The target is a YopX protein domain-containing protein from Prevotellaceae.

Target sequence: MAKREILFRGWNKKNKKWIYGYYFTYRGNHFISPDDKVNPLDTYKDYVVDADTVGQYTGLKDAKGKRIFEGDIIVYSGCNHTVQYNDDRSRFVVVPEGFASIQFDVDQQMINECKNVVAGNVQENKELIKTK

Starting minibinder sequence: MLLLDKTVKFLVRDGDDIYVLDVNDGTAYRVPVSKFGDDEFDDFVRITDKDEFKRLKAILKLFLFREGITEVDPDRIYVIQV

Computed backbone of the complex, before any changes:
């Protein structure tokens, strides 16, 4: 049985880029190490991420093969939906723009059949997620 | 007053609001949850914003897809988020 990829991303404010890899905390700061060949104690200062932007890989890929992370924006029927983790249900969901509590489970079958693609993310594309 | 005809309607709850979509005439309304079903409540808000209506239709399409509904029963009221 194939193991699921366990990946995270976080926004590095210094370089204005996402860092993808292995998440850890140290003395109140948040870091993502980009691969397993880098000793985090040697390089962690370069991989500081904003805690509020840390998101997990969902295990799903969009119609173009791009990995879908928490905070990504996917399009369904011409409307933006934000990928979120629902703590109470222990699952990833999509939340349509303009609504507070409406959500749908997301799985690979939906994406494959609906040809959903990532259009952006909540950190870089705030203009895509109008709340009102 | 909400028209209670038996055409196909979809009810979508979002927090303290209920949206009512009537797919036959392409209209939608918003009503507070606290007022839903109140025979004396006359102040339904007609949804006239095209983008808001488009977003409601996208919710309906995703619901039908997730439920595997390929034929809509005209005598049934469908409830999303209950």
């Amino acid at each position: 049985m194939a193991k699921r990829e366990i990946l995270f991303r976080g926004w590095n404010k210094k370089n204005k880029k996402w860092i993808y890899g292995y998440y850890f905390t140290y003395r109140g700061n948040h870091f993502i190490s980009p691969d397993d060949k880098v000793n985090p104690l040697d390089t962690y200062k370069d991989y500081v991420v904003d805690a509020d932007t840390v998101g997990q890989y969902t295990g799903l890929k969009d119609a173009k093969g791009k990995r879908i992370f928490e905070g990504d924006i996917i399009v369904y029927s011409g409307c933006n939906h934000t990928v979120q983790y629902n703590d109470d249900r222990s699952r990833f969901v999509v939340v349509p723009e303009g609504f507070a509590s409406i959500q749908f489970d997301v799985d690979q079958q939906m994406i494959n059949e609906c040809k959903n693609v990532v259009a952006g993310n909540v950190q870089e594309n705030k203009e895509l997620i109008k709340t009102k | 007053m909400l028209l209670l005809d038996k055409t196909v309607k979809f009810l979508v709850r979002d927090g303290d609001d209920i949206y009512v979509l009537d797919v036959n005439d392409g209209t939608a309304y918003r009503v507070p949850v606290s007022k839903f079903g109140d025979d004396e409540f006359d102040d339904f808000v007609r949804i006239t914003d095209k983008d808001e209506f488009k977003r409601l239709k996208a919710i309906l399409k995703l619901f039908l897809f997730r439920e595997g509904i390929t034929e809509v029963d005209p005598d049934r009221i469908y409830v999303i988020q209950v």

All structures here are computed, so every effect on binding is a prediction rather than a measurement.

When K6G is modeled in the starting binder, the predicted stability of the complex is essentially unaffected. Binder K6 lies in a loop and makes no lasting contact with the target, and neither does glycine. Removing this long, charged side chain takes nothing from the interface, and the starting design remains the running best.

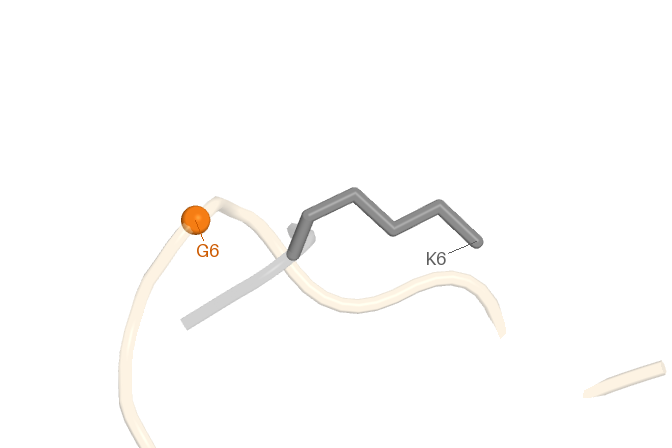
K6G, with no target residue near enough to draw; close-ups show the old side chain in gray, the new one in orange and any target residues in blue. Here and below, any dashes link polar atoms that lie close in one sampled model; the text goes by what most predictions agree on, which may be fewer bonds.

The model suggests that T7S leaves affinity for the target about where it was. This neighboring loop position keeps its hydroxyl and loses a methyl group. Neither residue engages the target steadily, and the binder keeps T7.

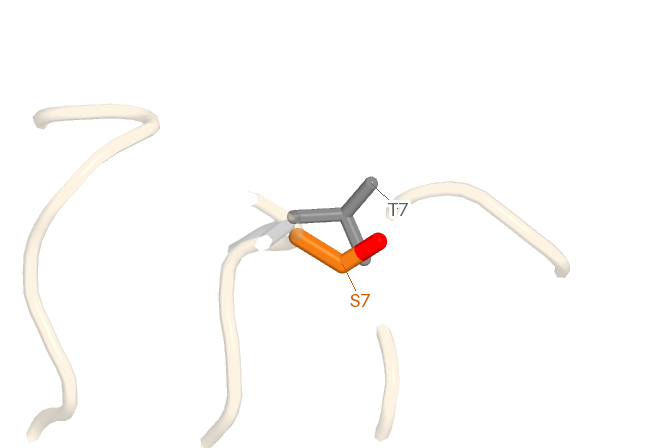
T7S, with no target residue close enough to show.

When R55F is introduced into the running best, predicted binding declines sharply. Binder R55, in helix 1, lies against target C79, E97 and F99 and hydrogen bonds to the backbone of E97. The variant cannot be placed on the target with confidence, so its contacts are unknown. A rigid, bulky ring may fit poorly where a flexible chain runs between target residues. R55 stays.

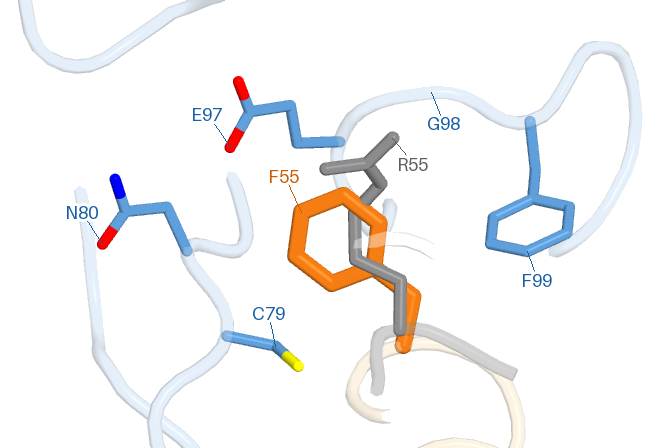
R55F beside target C79, N80, E97, G98 and F99.

Should the binder carry F53V, its affinity for the target is expected to rise. Position 53 is also in helix 1, but neither phenylalanine nor valine touches the target consistently. Elsewhere, the backbone of binder G15 loses a hydrogen bond to target S101. The contacts do not explain the gain. F53V is carried forward in the new running best.

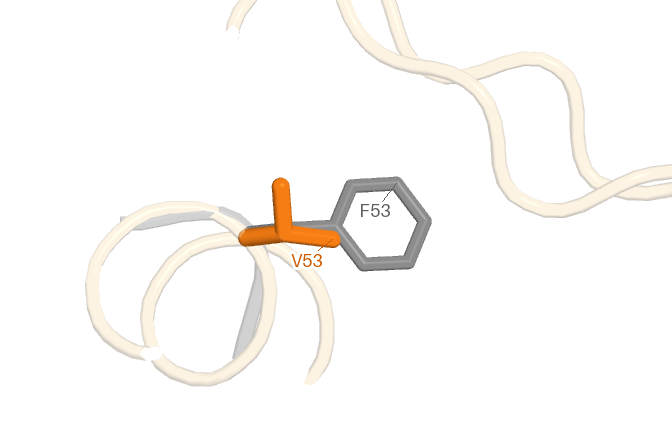
F53V, with no target residue within drawing distance.

When D14T is modeled, the complex is predicted to be about as stable as before. In the running best, D14 of strand 1 touches target F99 and I102, hydrogen bonds to the backbones of target A100 and S101, and forms a salt bridge with target K132. Threonine makes only a hydrogen bond to S101. Binder Y19 also loses its hydrogen bond to target K132, while binder R55 gains contact with target F99. Polar groups must shed water to pair with each other, which may be why losing these pairings costs so little. D14 is retained.

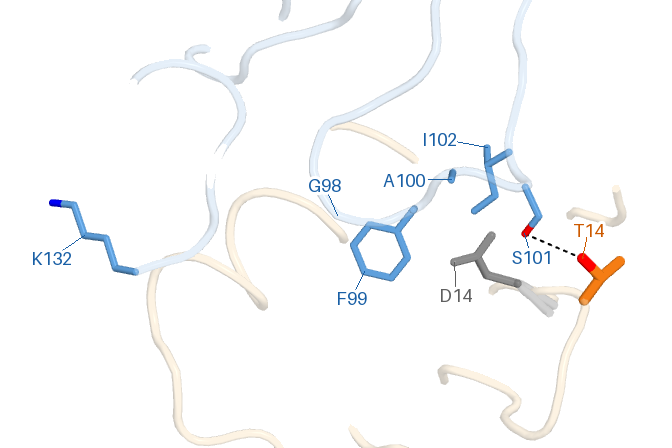
D14T with target G98, F99, A100, S101, I102 and K132.

The model suggests that F65V leaves affinity lower than before. Binder F65, in helix 1, rests on M110, E113 and C114 of a target helix. Valine reaches the same residues, but probably covers less of their surface. Other contacts shift both ways: binder D14 and G15 gain hydrogen bonds, while binder D14 and Y19 lose their polar links to target K132 and binder K61 loses its backbone hydrogen bond to target Y76. The running best keeps F65.

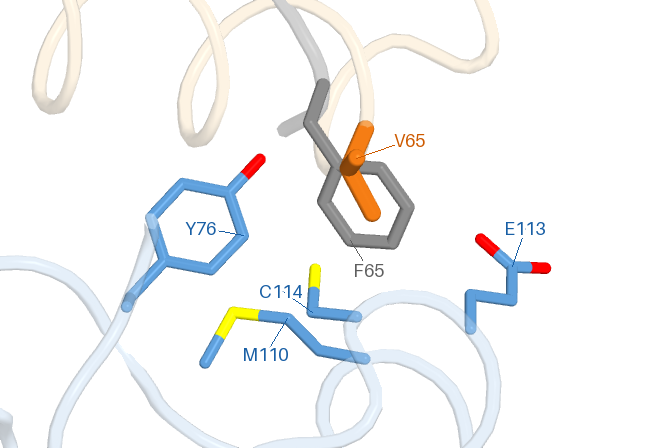
F65V facing target Y76, M110, E113 and C114.

When K54L is introduced into the running best, computed binding declines steeply. Binder K54, in helix 1, lies along target G78 and C79 and hydrogen bonds to the backbone of G78. Leucine keeps only the contact with C79. The hydrogen bonds from binder R55 to target E97 and from binder L62 to target Y76 also disappear, and gains such as a salt bridge between R55 and E97 do not compensate. Lysine probably helps position the helix, since its amino group can bond to a backbone carbonyl and leucine's side chain cannot. The replacement is dropped.

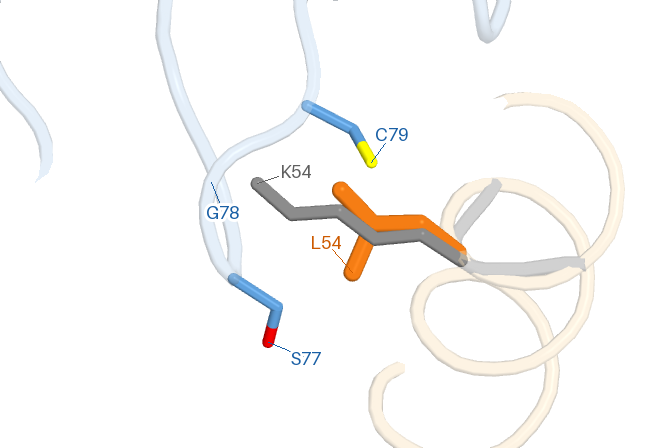
K54L next to target S77, G78 and C79.

Should the binder carry Y19I, its affinity is predicted to fall a long way. Binder Y19, on strand 2, meets target F99 and hydrogen bonds to target K132. Isoleucine still touches F99 but has neither the ring nor the hydroxyl, and binder R66 loses contact with target F104. The same hydrogen bond disappears in the D14T variant at little cost, so its loss alone is an unlikely explanation. Tyrosine's reach and flat aromatic face may matter more. Y19 stays.

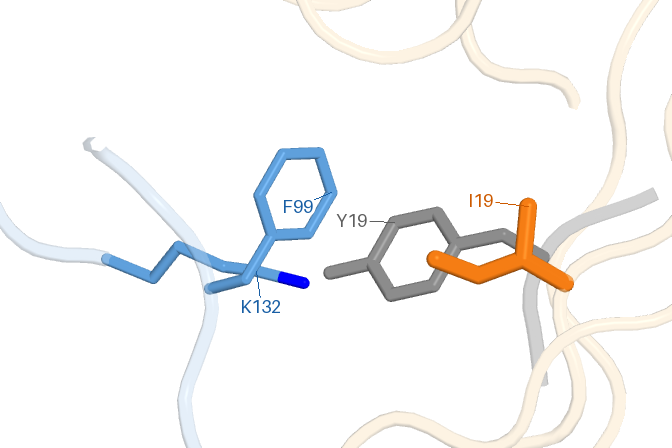
Y19I with target F99 and K132.

When I80L is modeled, the predicted complex is stabilized. Both isoleucine and leucine at this strand 4 position contact target F104, and the variant adds a hydrogen bond from binder Q81 to target S101. The two side chains are the same size but branch at different carbons, so leucine may sit more comfortably against the ring or let the strand settle differently. The running best becomes F53V+I80L.

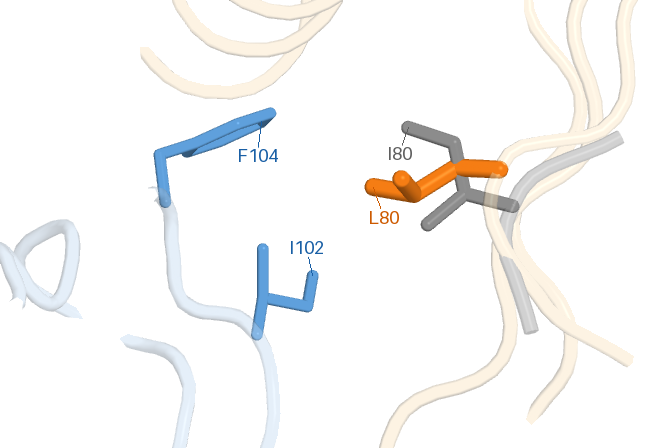
I80L near target I102 and F104.

The model suggests that F65V, now made in this new background, leaves affinity lower than that of the running best. Valine retains target E113 and C114 but no longer reaches M110. Binder K61 and L62 lose their backbone hydrogen bonds to target Y76, and binder F63 parts from target F104, although some contacts form around target F99 to S101. Seeing the same outcome in two backgrounds supports the inference that this site needs a large side chain. F65 is kept.

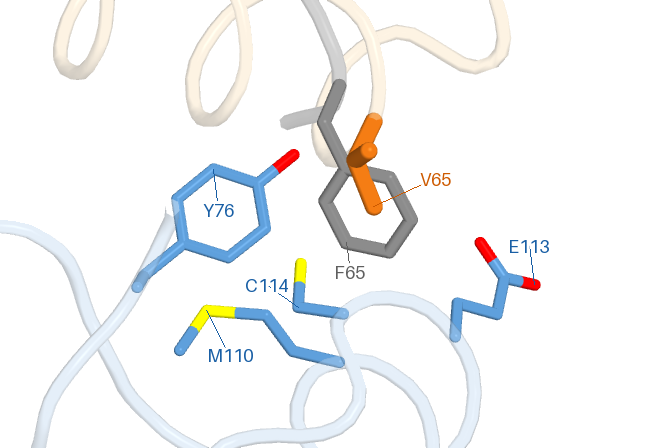
F65V alongside target Y76, M110, E113 and C114.

When E52I is introduced into the running best, predicted binding improves. Binder E52, in helix 1, has no stable partner on the target, whereas isoleucine leans against target K132. Binder Y19 now lies against that lysine too, and binder R55 gains a salt bridge with target E97 and contact with target F99, while binder D14 loses touch with target I102. A glutamate might seem the natural neighbor for lysine, but most of a lysine side chain is hydrocarbon, and isoleucine plausibly makes use of that surface. The running best becomes E52I+F53V+I80L.

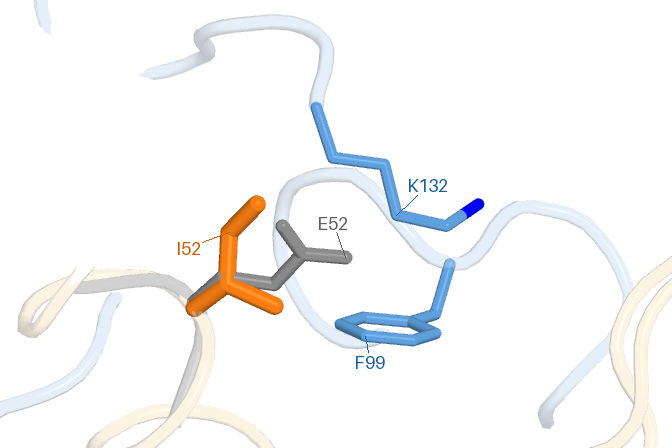
E52I beside target F99 and K132.

Should the binder carry F65W, its affinity is expected to hold steady. Tryptophan keeps phenylalanine's contacts with target M110, E113 and C114, extends to target Q109 and hydrogen bonds to E113. Binder K61 gains a hydrogen bond to target S77, but binder R66 loses its salt bridge with target D107, and these changes may cancel. Taken with the valine variants, this suggests that a large aromatic group suits the site, with no clear benefit from exceeding phenylalanine. The running best is unchanged.

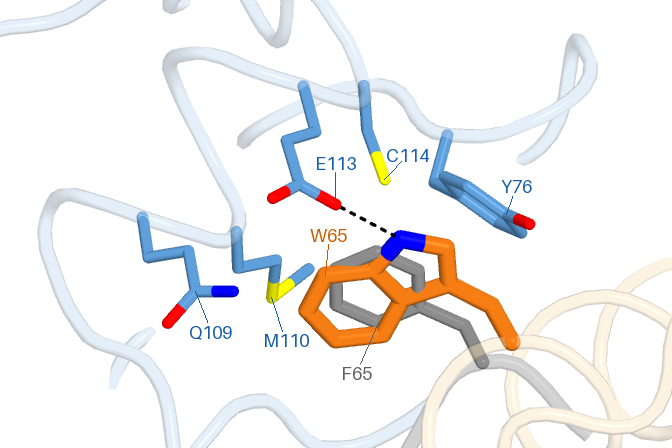
F65W with target Y76, Q109, M110, E113 and C114.

When T7S is modeled in the current running best, the computed stability of the complex is largely unaffected. As in the starting design, neither threonine nor serine in this binder loop forms a persistent contact with the target. T7 remains.

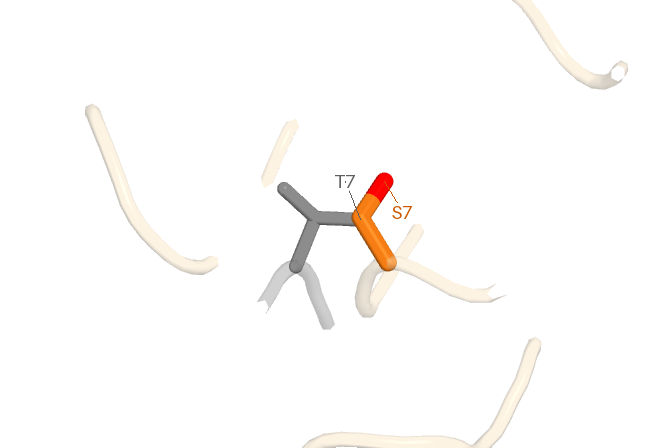
T7S, with no target residue near enough to appear.

The model suggests that V82T leaves affinity roughly where it was. Valine at the binder's C terminus has no regular contact with the target, and threonine only grazes target S101 and I102. Exchanging a methyl for a hydroxyl seems to matter little at this fringe of the interface, and the replacement is not kept.

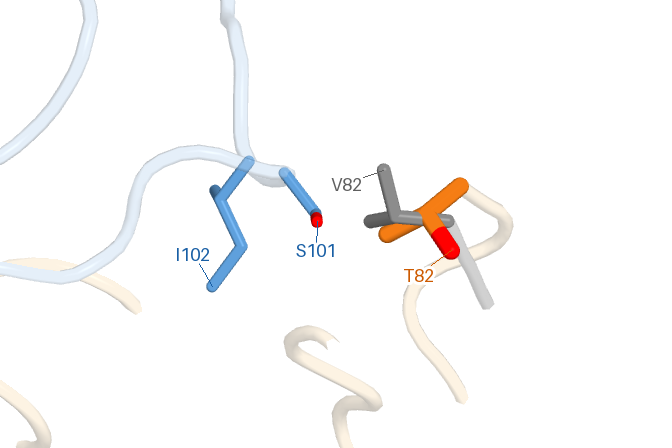
V82T near target S101 and I102.

When M1Q is introduced into the running best, predicted binding holds steady. Neither residue at the binder's N terminus stays in contact with the target. Binder R55 loses its hydrogen bond to the backbone of target E97 in this variant, a hint that the bond is dispensable. M1 is retained.

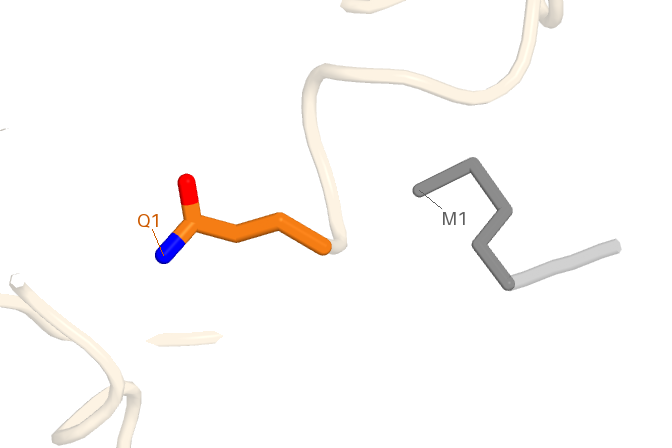
M1Q, with the old binder laid onto the new pose and no target residue close enough to draw.

Should the binder carry R55M, its affinity is predicted to stay about the same. In the running best, arginine touches target E97 and F99 and holds E97 through both a salt bridge and a hydrogen bond to its backbone. Methionine gives up those polar links but nestles among target C79, H81, P96, E97 and F99, while binder I59 loses contact with target I102. Broader nonpolar contact may make up for the missing charge. Recall R55F, although it is modeled in an earlier background: together the variants suggest that a long, flexible shape matters here more than charge or hydrophobicity alone. R55 stays.

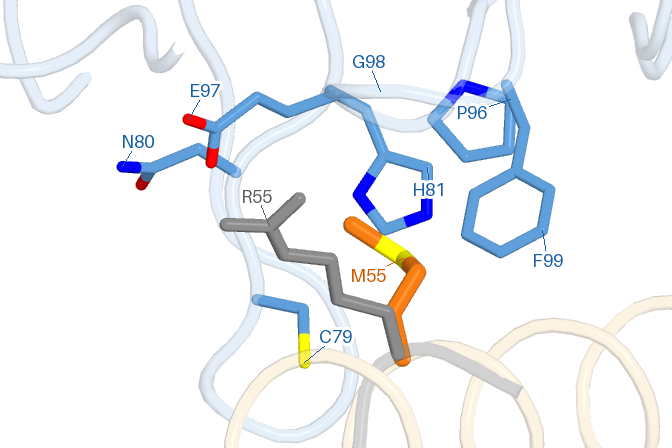
R55M among target C79, N80, H81, P96, E97, G98 and F99.

When A58Y is modeled, the predicted complex is strongly destabilized. Binder A58, in helix 1, sets its methyl group against target C79. Tyrosine also reaches target Y76 and H81, but binder K54 loses its contact and hydrogen bond with target G78, and binder R55 loses its hydrogen bond to the backbone of target E97. The large ring probably wedges this part of the helix away from the target, gaining contacts at its neighbors' expense. A58 is kept.

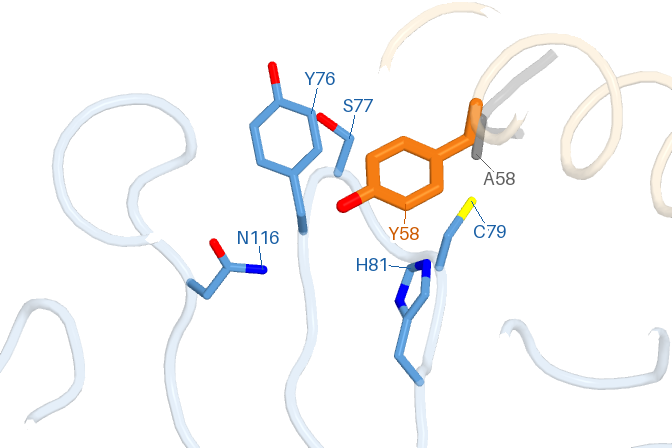
A58Y with target Y76, S77, C79, H81 and N116.

The best design overall is E52I+F53V+I80L. It is predicted to bind far better than the starting design, and its interface is modeled with confidence.

Final sequence: MLLLDKTVKFLVRDGDDIYVLDVNDGTAYRVPVSKFGDDEFDDFVRITDKDIVKRLKAILKLFLFREGITEVDPDRIYVLQV

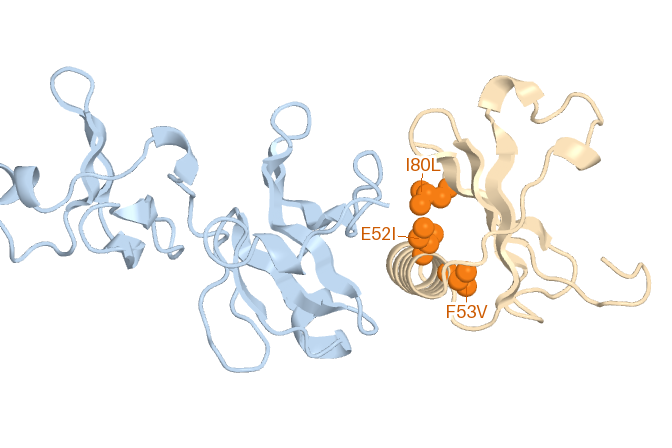
The whole final complex, with the target in pale blue, the binder in pale orange and the side chains that differ from the start as orange spheres.

The predictions favor a binder whose helix 1 carries most of the interface. Its hydrophobic L56, I59, L62 and F63 cover a surface formed by target Y76, P96, F99, I102, F104 and M110, while binder K61 meets target Y76 and binder R66 pairs with target D107, though no variant tests these positions. Along the same helix, the predictions favor a nonpolar isoleucine at 52 against target K132, a lysine at 54 that can bond to the backbone of target G78, and a flexible arginine or methionine at 55. They also favor a small residue at 58 against target C79 and a large aromatic at 65 on the target helix. Valine is preferred to phenylalanine at 53, for reasons the contacts do not reveal.

On the binder's strands, the predictions favor tyrosine at 19 beside target F99 and K132, and leucine at 80 against target F104. Binder position 14 accepts aspartate or threonine, and the replacements tried at 1, 6, 7 and 82 make little difference. The changes to avoid, on these predictions, are bulky rings at 55 or 58, leucine in place of the lysine at 54, and smaller branched side chains in place of the aromatics at 19 and 65.